# Swapping side chains on a nanobody against a nucleotidyl transferase domain

The target is a polymerase nucleotidyl transferase domain-containing protein from Synechococcales.

Target sequence: MTSIPPPLVTREALRAFTQRLVEHLAPQKVILFGSQARGRARWDSDADILVVMPFEGSSFEQRLTMLQVGASSFPVDLLLCRPEAAAQRYDWGDPFIREALDHGEVLHG

Starting nanobody, numbered sequentially: QVQLQESGGGLVQAGGSLRLSCAVSGIIVSRVWIYWYRQAPGKQRELVAIIRSSGVIWYADSAKGRFTISRDNTKNTVYLQMDNLKPEDTAVYYCNAINDPDNYWGQGTQVTVSS

Co-folded model of the target and the binder:
């Protein structure tokens, strides 16, 4: 029997990642979406995570800070949005923002 | 620190092709999501295509089958190949990285498709 390797992303790992973000950065929302949330993930699939929080300055620098703070042991595709940008992109029809906000698994918020 | 520069627009006959470039500096392009939007005069900004850091690609219905988004990591650049252009594709095209639009929107590049 060809067995599937154990998944790189587990709910325990996601909760630990989320807890570290909450403790250091106080995000408004942390939402899992994509294949992990839909139950279609392969063993090596990334965790698709939307983080909604206010921040000053560059979203790219804030994203790097979040990845460092979260210290994930698994691959993360992290999308960081200010609350107003998340709302605007939702209105503009961003399929990933809509999937996350409408159907995602809320890890915090 | 992060900058995006669009180029490659121009005037083209219907049925023609153009390749738009989004040159990125200040961050590694394969670690961010890159969006292409367009905006025609008097119309709302319209999402055209997305390439995620993972390589996952999405196209709007208006772009499917005609437009191809791609990424060249050695040049830190994202491309939008636009084939079989139609007059309704006439717009200013913008690239955008992540959800900080005020800091990461350039002047755009004008695409004009004549009938």

Every structure and outcome here is a model's prediction, with no experiment behind it.

## Y104H

Binder Tyr104, in CDR3, only grazes target Ser58. Our model estimates that Y104H does not change binding, so the starting design remains the reference, the best design so far. His104 makes no steady target contact, and there was probably little here to lose.

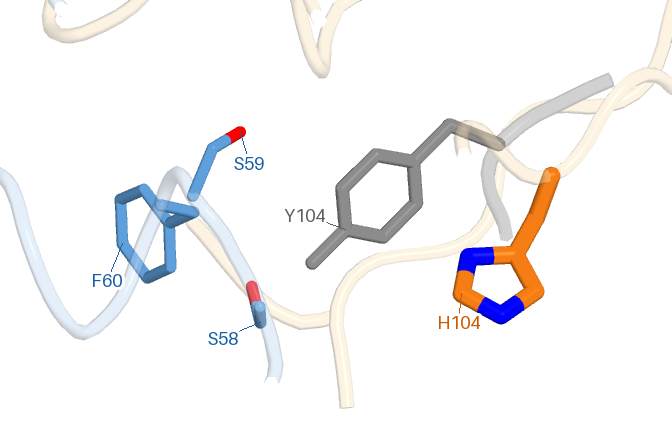
Y104H near target Ser58, Ser59 and Phe60, with the old side chain gray, the new one orange and target residues blue. Dashes in these pictures mark polar contacts in a single prediction; the description keeps to bonds found in a majority of the models.

## R52L

Binder Arg52, in CDR2, forms salt bridges with target Asp48 and Asp77 and packs on Phe96. Against the reference, the R52L variant loses on predicted affinity and is set aside. No reliable pose emerges, so its contacts are unknown, but an uncharged leucine cannot pair with aspartates as arginine does.

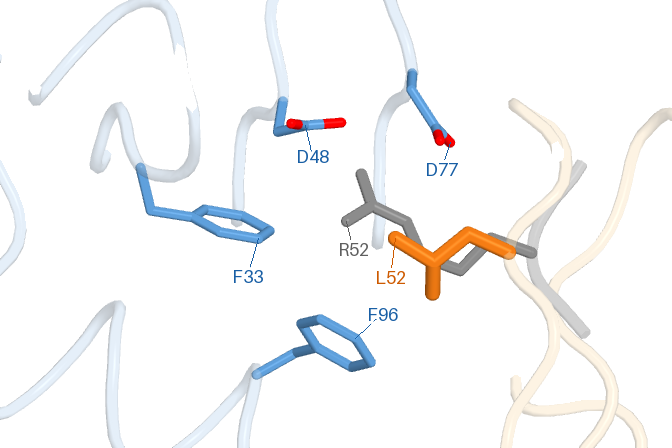
R52L with target Phe33, Asp48, Asp77 and Phe96.

## R31Y and W33D

In CDR1, binder Arg31 brushes target Arg63, while binder Trp33 packs on target Phe33, Asp77, Leu79 and Phe96 and hydrogen-bonds to Asp77. The predicted effect of R31Y with W33D on affinity is beneficial, and this variant becomes the reference.

The pose shifts. Tyr31 rests on target Phe60, and Asp33 forms a salt bridge with target Arg89. Binder Tyr35 and Ser53 gain hydrogen bonds to target Arg89 and Arg63, respectively, and binder Val56 meets target Phe96. Framework packing on target Trp92 is lost, as is binder Asn96's bond to Arg89. Aromatic packing and charge pairing may both help, but neither swap can be credited alone.

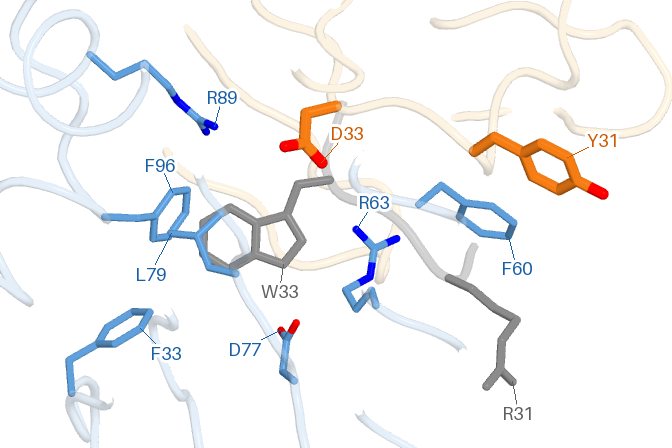
R31Y and W33D with target residues including Phe60, Arg63, Asp77 and Arg89.

## S53Y

Binder Ser53, in CDR2, hydrogen-bonds to target Arg63. With S53Y, the binder is predicted to hold the target more tightly, and the swap joins the reference.

Tyr53 packs on target Arg63 and Leu78 and hydrogen-bonds to Asp77 and the Leu78 backbone. Binder Arg52 now also bonds to that backbone and packs on target Leu79, while the backbone of binder Tyr31 bonds to Arg63. Binder Asp33 loses its salt bridge. Tyrosine probably suits this spot because it has both the bulk and the polar tip to bridge a target helix and strand.

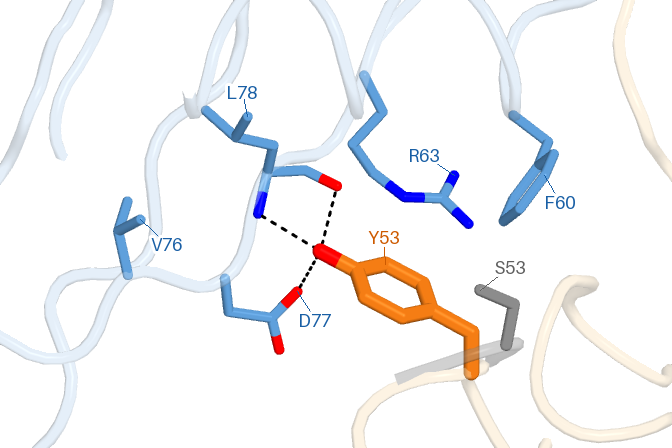
S53Y with target Phe60, Arg63, Asp77 and Leu78.

## W58Q

Binder Trp58, in CDR2, lies against target Pro95 and Phe96. W58Q seems, in the model, to hurt binding badly, so tryptophan stays. Gln58 touches the same residues, though binder Asn99 loses a bond to the target Ser59 backbone. The contacts alone hardly explain so large a drop; presumably a slim, polar side chain covers this hydrophobic patch much less well than a broad ring.

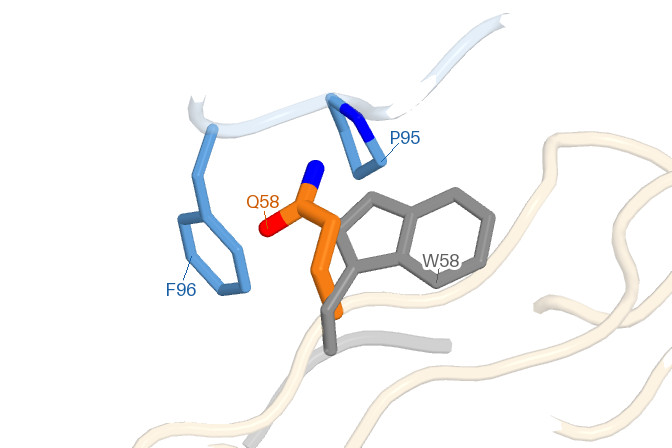
W58Q with target Pro95 and Phe96.

## Y53R

Binder Tyr53 spans target Arg63, Asp77 and Leu78. The binder bearing Y53R is expected to stick less well than the reference and is dropped. Arg53 still packs on Arg63, but brings like charges together and lacks tyrosine's hydrogen bonds. Binder Arg52 regains its salt bridge with target Asp48, yet the contacts that Tyr31 and Arg52 acquired with S53Y disappear. Repulsion and a weakened network probably both contribute.

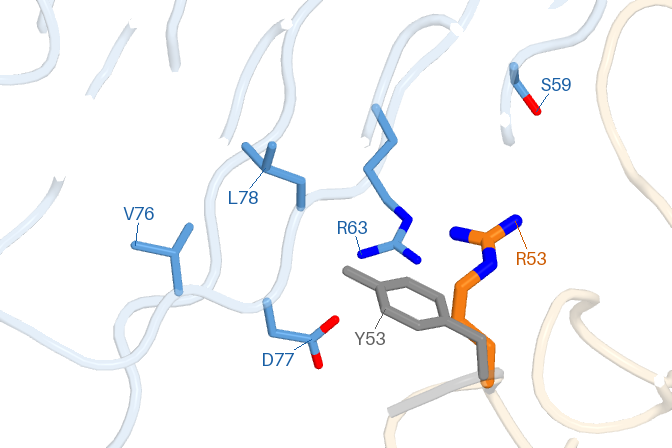
Y53R with target Arg63, Val76, Asp77 and Leu78.

## Y53Q

Y53Q replaces the same tyrosine, with its contacts to target Arg63, Asp77 and Leu78, by a neutral amide. Our model estimates that this diminishes binding, and Tyr53 stays. Gln53 only skims those residues, and its binder neighbors change as they did with arginine. Since no repulsion is involved, the missing ring and hydrogen bonds look sufficient to explain a loss.

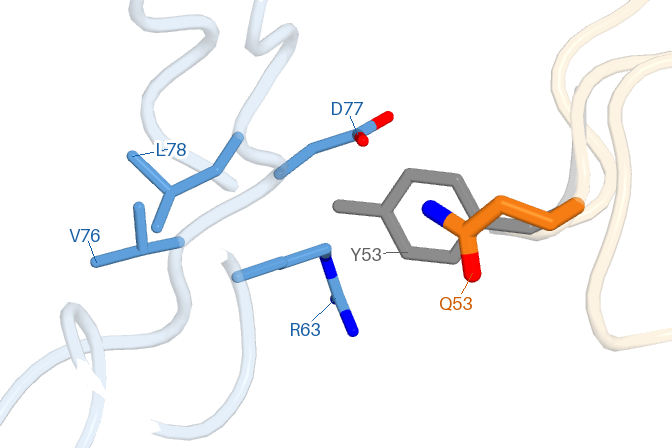
Y53Q with target Arg63, Val76, Asp77 and Leu78.

## I57L

Binder Ile57, in CDR2, has no lasting contact with the target. The I57L variant ties with the reference on predicted affinity and is not adopted. Leu57 barely reaches target Phe96, so this conservative swap likely falls at the margin of the interface.

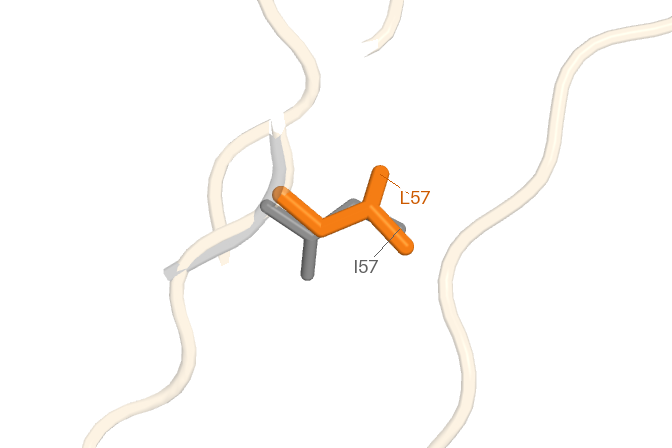
I57L, with no target residue close enough to draw.

## N99D

Binder Asn99, in CDR3, hydrogen-bonds to target Ser59 and to the backbones of Ser59 and Phe60. No effect on affinity is expected from N99D, and the reference stands. Asp99 keeps only the Ser59 backbone bond, and binder Asp100 loses its backbone pairing with Ser59. A charged acceptor may compensate by bonding more strongly, but the contacts do not settle this.

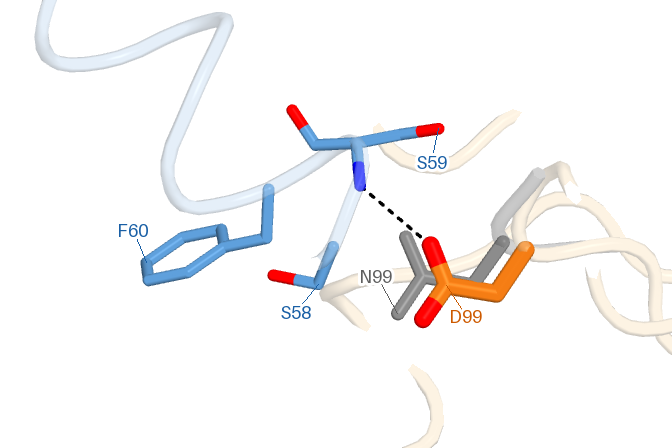
N99D with target Ser58, Ser59 and Phe60.

## S54R

Binder Ser54, in CDR2, touches and hydrogen-bonds to target Asp77. With S54R, the modelled binder appears to hold on about as tightly, so serine stays. Arg54 packs on Asp77 and reaches target Asp46 for a salt bridge, but binder Tyr53 loses its bond to Asp77 and its packing on target Leu78. Gain and loss plausibly cancel.

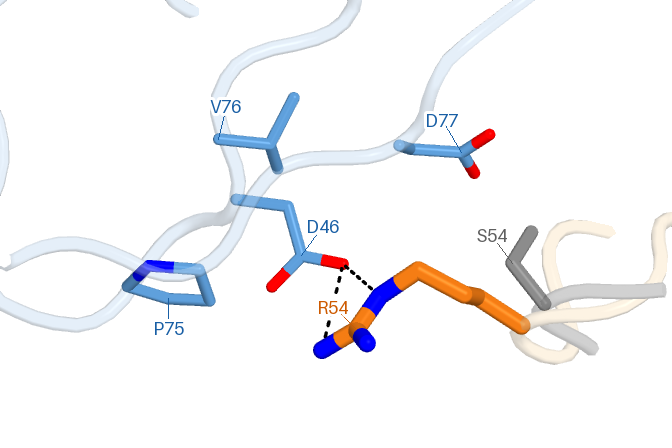
S54R with target Asp46, Pro75, Val76 and Asp77.

## Y35F

Binder Tyr35, in CDR1, hydrogen-bonds to target Arg89 and Asp94 and packs on Asp94. Y35F seems not to matter for predicted binding and is not kept. Without the hydroxyl, Phe35 hardly touches either residue. Binder Asp33 recovers its salt bridge with Arg89, however, which may cover the loss.

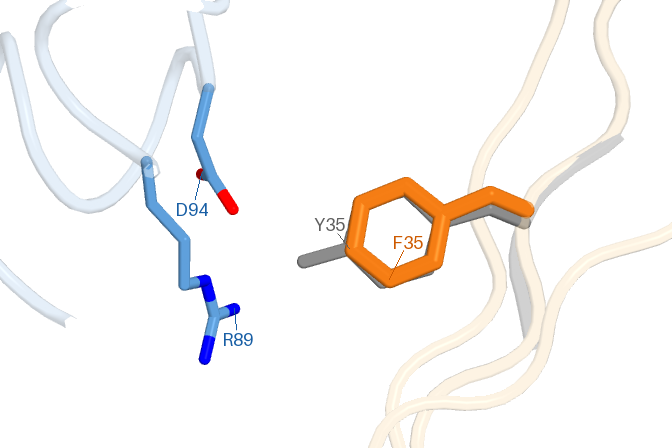
Y35F with target Arg89 and Asp94.

## I50Y and Y53F

In CDR2, binder Ile50 packs on target Pro95 and Phe96, while binder Tyr53 packs on target Arg63 and Leu78 and bonds to Asp77 and the Leu78 backbone. The binder bearing I50Y and Y53F is predicted to stick far worse than the reference, and both swaps are discarded.

The pose moves. Tyr50 bonds to target Asp77 and packs on it and Phe96, while Phe53 settles against target Phe60, Arg63, Leu64 and Leu67. Binder Asp33 pairs with Arg63, but binder Tyr31, Tyr35 and Arg52 lose hydrogen bonds. Extra bulk at 50, the missing hydroxyl at 53, or both may be responsible.

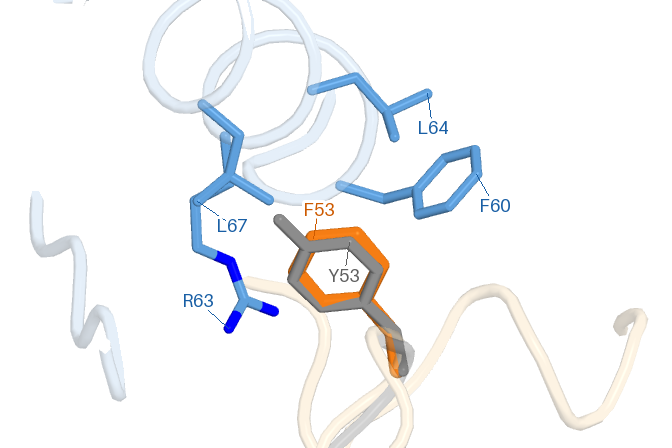
Y53F with target Phe60, Arg63, Leu64 and Leu67, the old binder laid onto the new pose.

## D100Y

Binder Asp100, in CDR3, packs on target Arg82, forms a salt bridge and hydrogen bonds with it, and bonds through its backbone to target Ser59. Our model estimates that D100Y weakens binding, leaving the reference unchanged. Tyr100 packs on target Phe55, Ser59 and Ala85, keeps the backbone pairing with Ser59 and bonds to Arg89. The new packing apparently cannot replace the lost hold on Arg82.

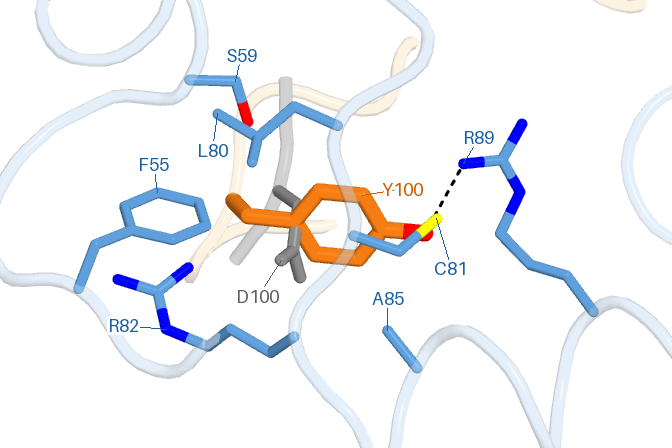
D100Y with target Phe55, Ser59, Arg82, Ala85 and Arg89.

## R52M

Binder Arg52 now forms a salt bridge with target Asp77, bonds to the Leu78 backbone and packs on Leu79 and Phe96. The R52M variant trails the reference in computed affinity and is set aside. Met52 keeps only the Phe96 contact, and binder Tyr53 and Ser54 lose their bonds to Asp77. Length alone seems insufficient: arginine's charged tip probably organizes this part of the loop.

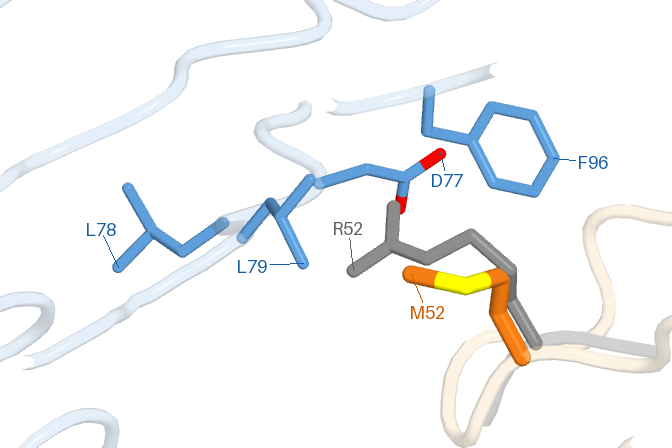
R52M with target Asp77, Leu78, Leu79 and Phe96.

## S54N

Binder Ser54 sits against target Asp77 and hydrogen-bonds to it. The predicted effect of S54N on affinity is detrimental, so serine remains. Asn54 keeps the bond but not the packing. Binder Tyr53 loses the same contacts as with S54R, and binder Arg52 comes off target Leu79. Larger side chains here seem to disturb their neighbors, and asparagine brings no salt bridge in return.

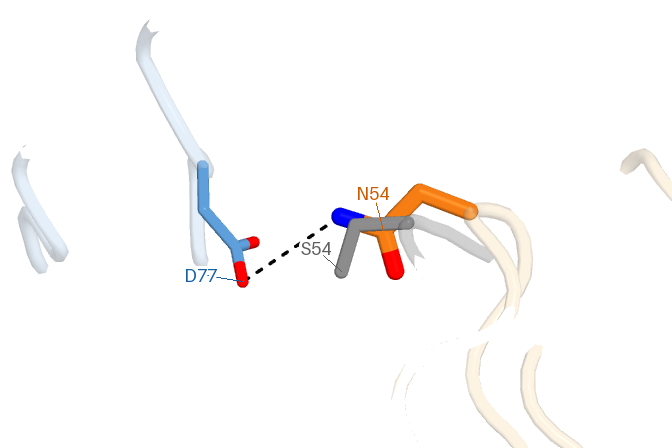
S54N with target Asp77.

## Y31R and Y53S

Binder Tyr31 packs on target Phe60 and bonds through its backbone to Arg63, while binder Tyr53 bridges target Arg63, Asp77 and Leu78. With Y31R and Y53S, which restore the starting residues, the binder is predicted to hold less tightly, and both tyrosines stay.

Arg31 still packs on Phe60, Ser53 bonds only to Arg63, and binder Arg52 loses the target Leu78 backbone. This fits the earlier gain from S53Y but leaves Tyr31's own contribution uncertain.

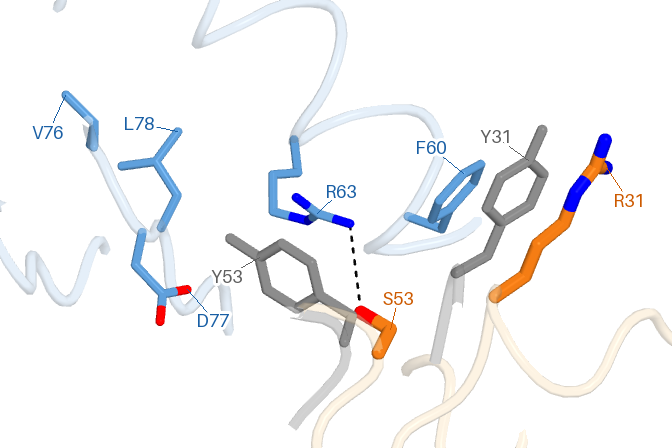
Y31R and Y53S with target Phe60, Arg63, Asp77 and Leu78.

## R52V

R52V puts a short, branched side chain where binder Arg52 engages target Asp77, Leu78, Leu79 and Phe96. In the model, it seems to hurt binding severely and is rejected. Val52 touches only Phe96, and binder Tyr53 loses its bond to Asp77. Like leucine and methionine, valine lacks the charge, and its shorter reach may explain the larger drop.

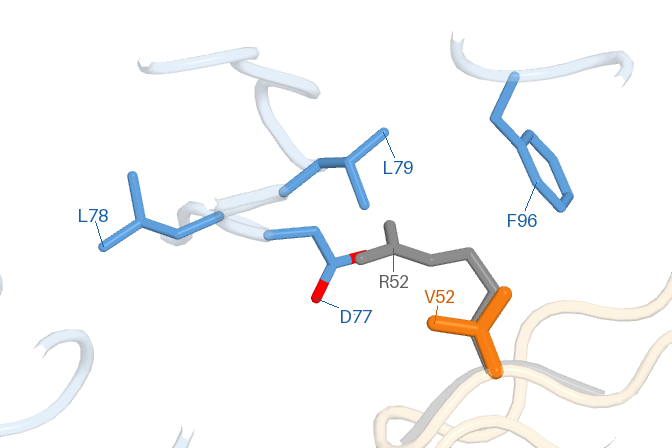
R52V with target Asp77, Leu78, Leu79 and Phe96.

## D100E

D100E lengthens binder Asp100, the partner of target Ser59 and Arg82, by one methylene. The binder bearing it is expected to stick better than the reference and takes its place.

Glu100 keeps the Arg82 salt bridge, the bond to Arg82's backbone and the bonds to Ser59. It adds packing on target Phe55, Ser59, Cys81 and Ala85, though binder Pro101 comes off Arg82. Glutamate probably succeeds by offering much of the packing seen with tyrosine while retaining the charge.

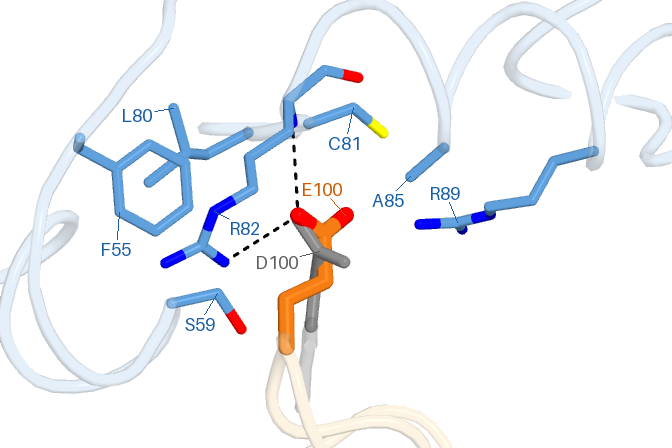
D100E with target Phe55, Ser59, Cys81, Arg82 and Ala85.

## R52V and S54P

Binder Arg52 holds target Asp77, Leu78, Leu79 and Phe96, and binder Ser54 hydrogen-bonds to Asp77. Our model estimates that R52V with S54P greatly diminishes binding, so neither is carried forward.

Val52 touches only Phe96, and Pro54 rests on Asp77 without bonding. Binder Tyr53 loses its bonds to Asp77 and Leu78, and binder Tyr31 its bond to target Arg63. New contacts, including a salt bridge between binder Asp33 and Arg63, apparently fall short. R52V already caused a large predicted loss alone, so proline's share is unclear.

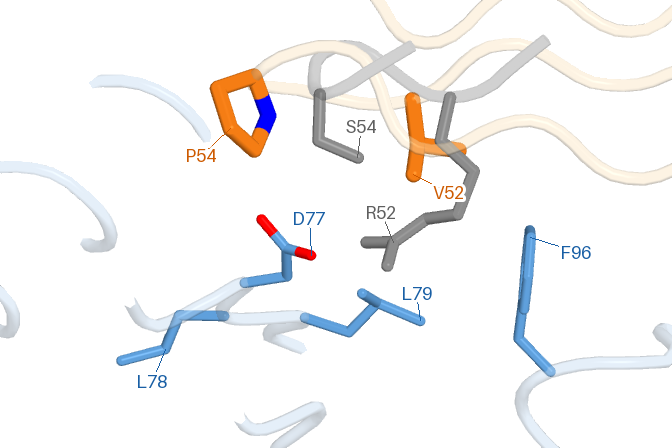
R52V and S54P with target Asp77, Leu78, Leu79 and Phe96.

## The resulting design

The best design carries R31Y, W33D, S53Y and D100E. It is predicted to bind far better than the starting nanobody, with a confidently modelled interface.

Final sequence: QVQLQESGGGLVQAGGSLRLSCAVSGIIVSYVDIYWYRQAPGKQRELVAIIRYSGVIWYADSAKGRFTISRDNTKNTVYLQMDNLKPEDTAVYYCNAINEPDNYWGQGTQVTVSS

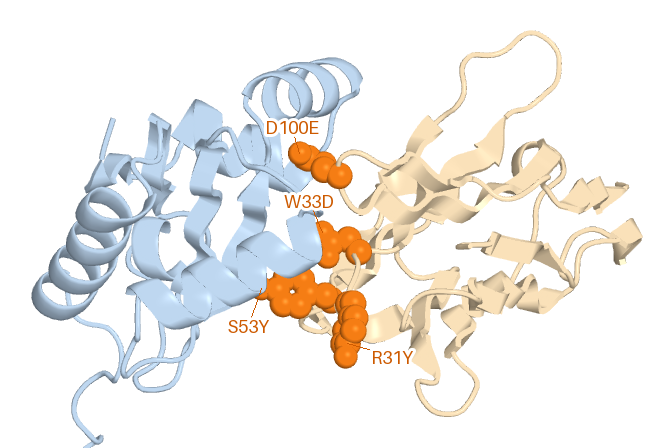
The final complex, with the target pale blue, the binder pale orange and side chains that differ from the start as orange spheres.

## What this target wants

The predictions favor a CDR2 anchored on the target strand from Asp77 to Leu79. Binder position 52 needs arginine's charge and reach, 53 does best with tyrosine's ring and hydroxyl, and serine at 54 leaves both undisturbed. Target Pro95 and Phe96 favor hydrophobic cover, especially from binder Trp58, with binder Ile50 and Val56 alongside.

In CDR3, the predictions favor an acid at 100, preferably glutamate, to pair with target Arg82 while packing nearby. In CDR1, Tyr31 covers target Phe60, though its benefit is not separated from that of Asp33. Binder positions 35, 57, 99 and 104 tolerate the swaps tried without a predicted gain.

The models argue against hydrophobic replacements for binder Arg52, arginine or glutamine at 53, asparagine at 54, glutamine at 58, I50Y combined with Y53F, and giving up the charge at 100 for extra packing.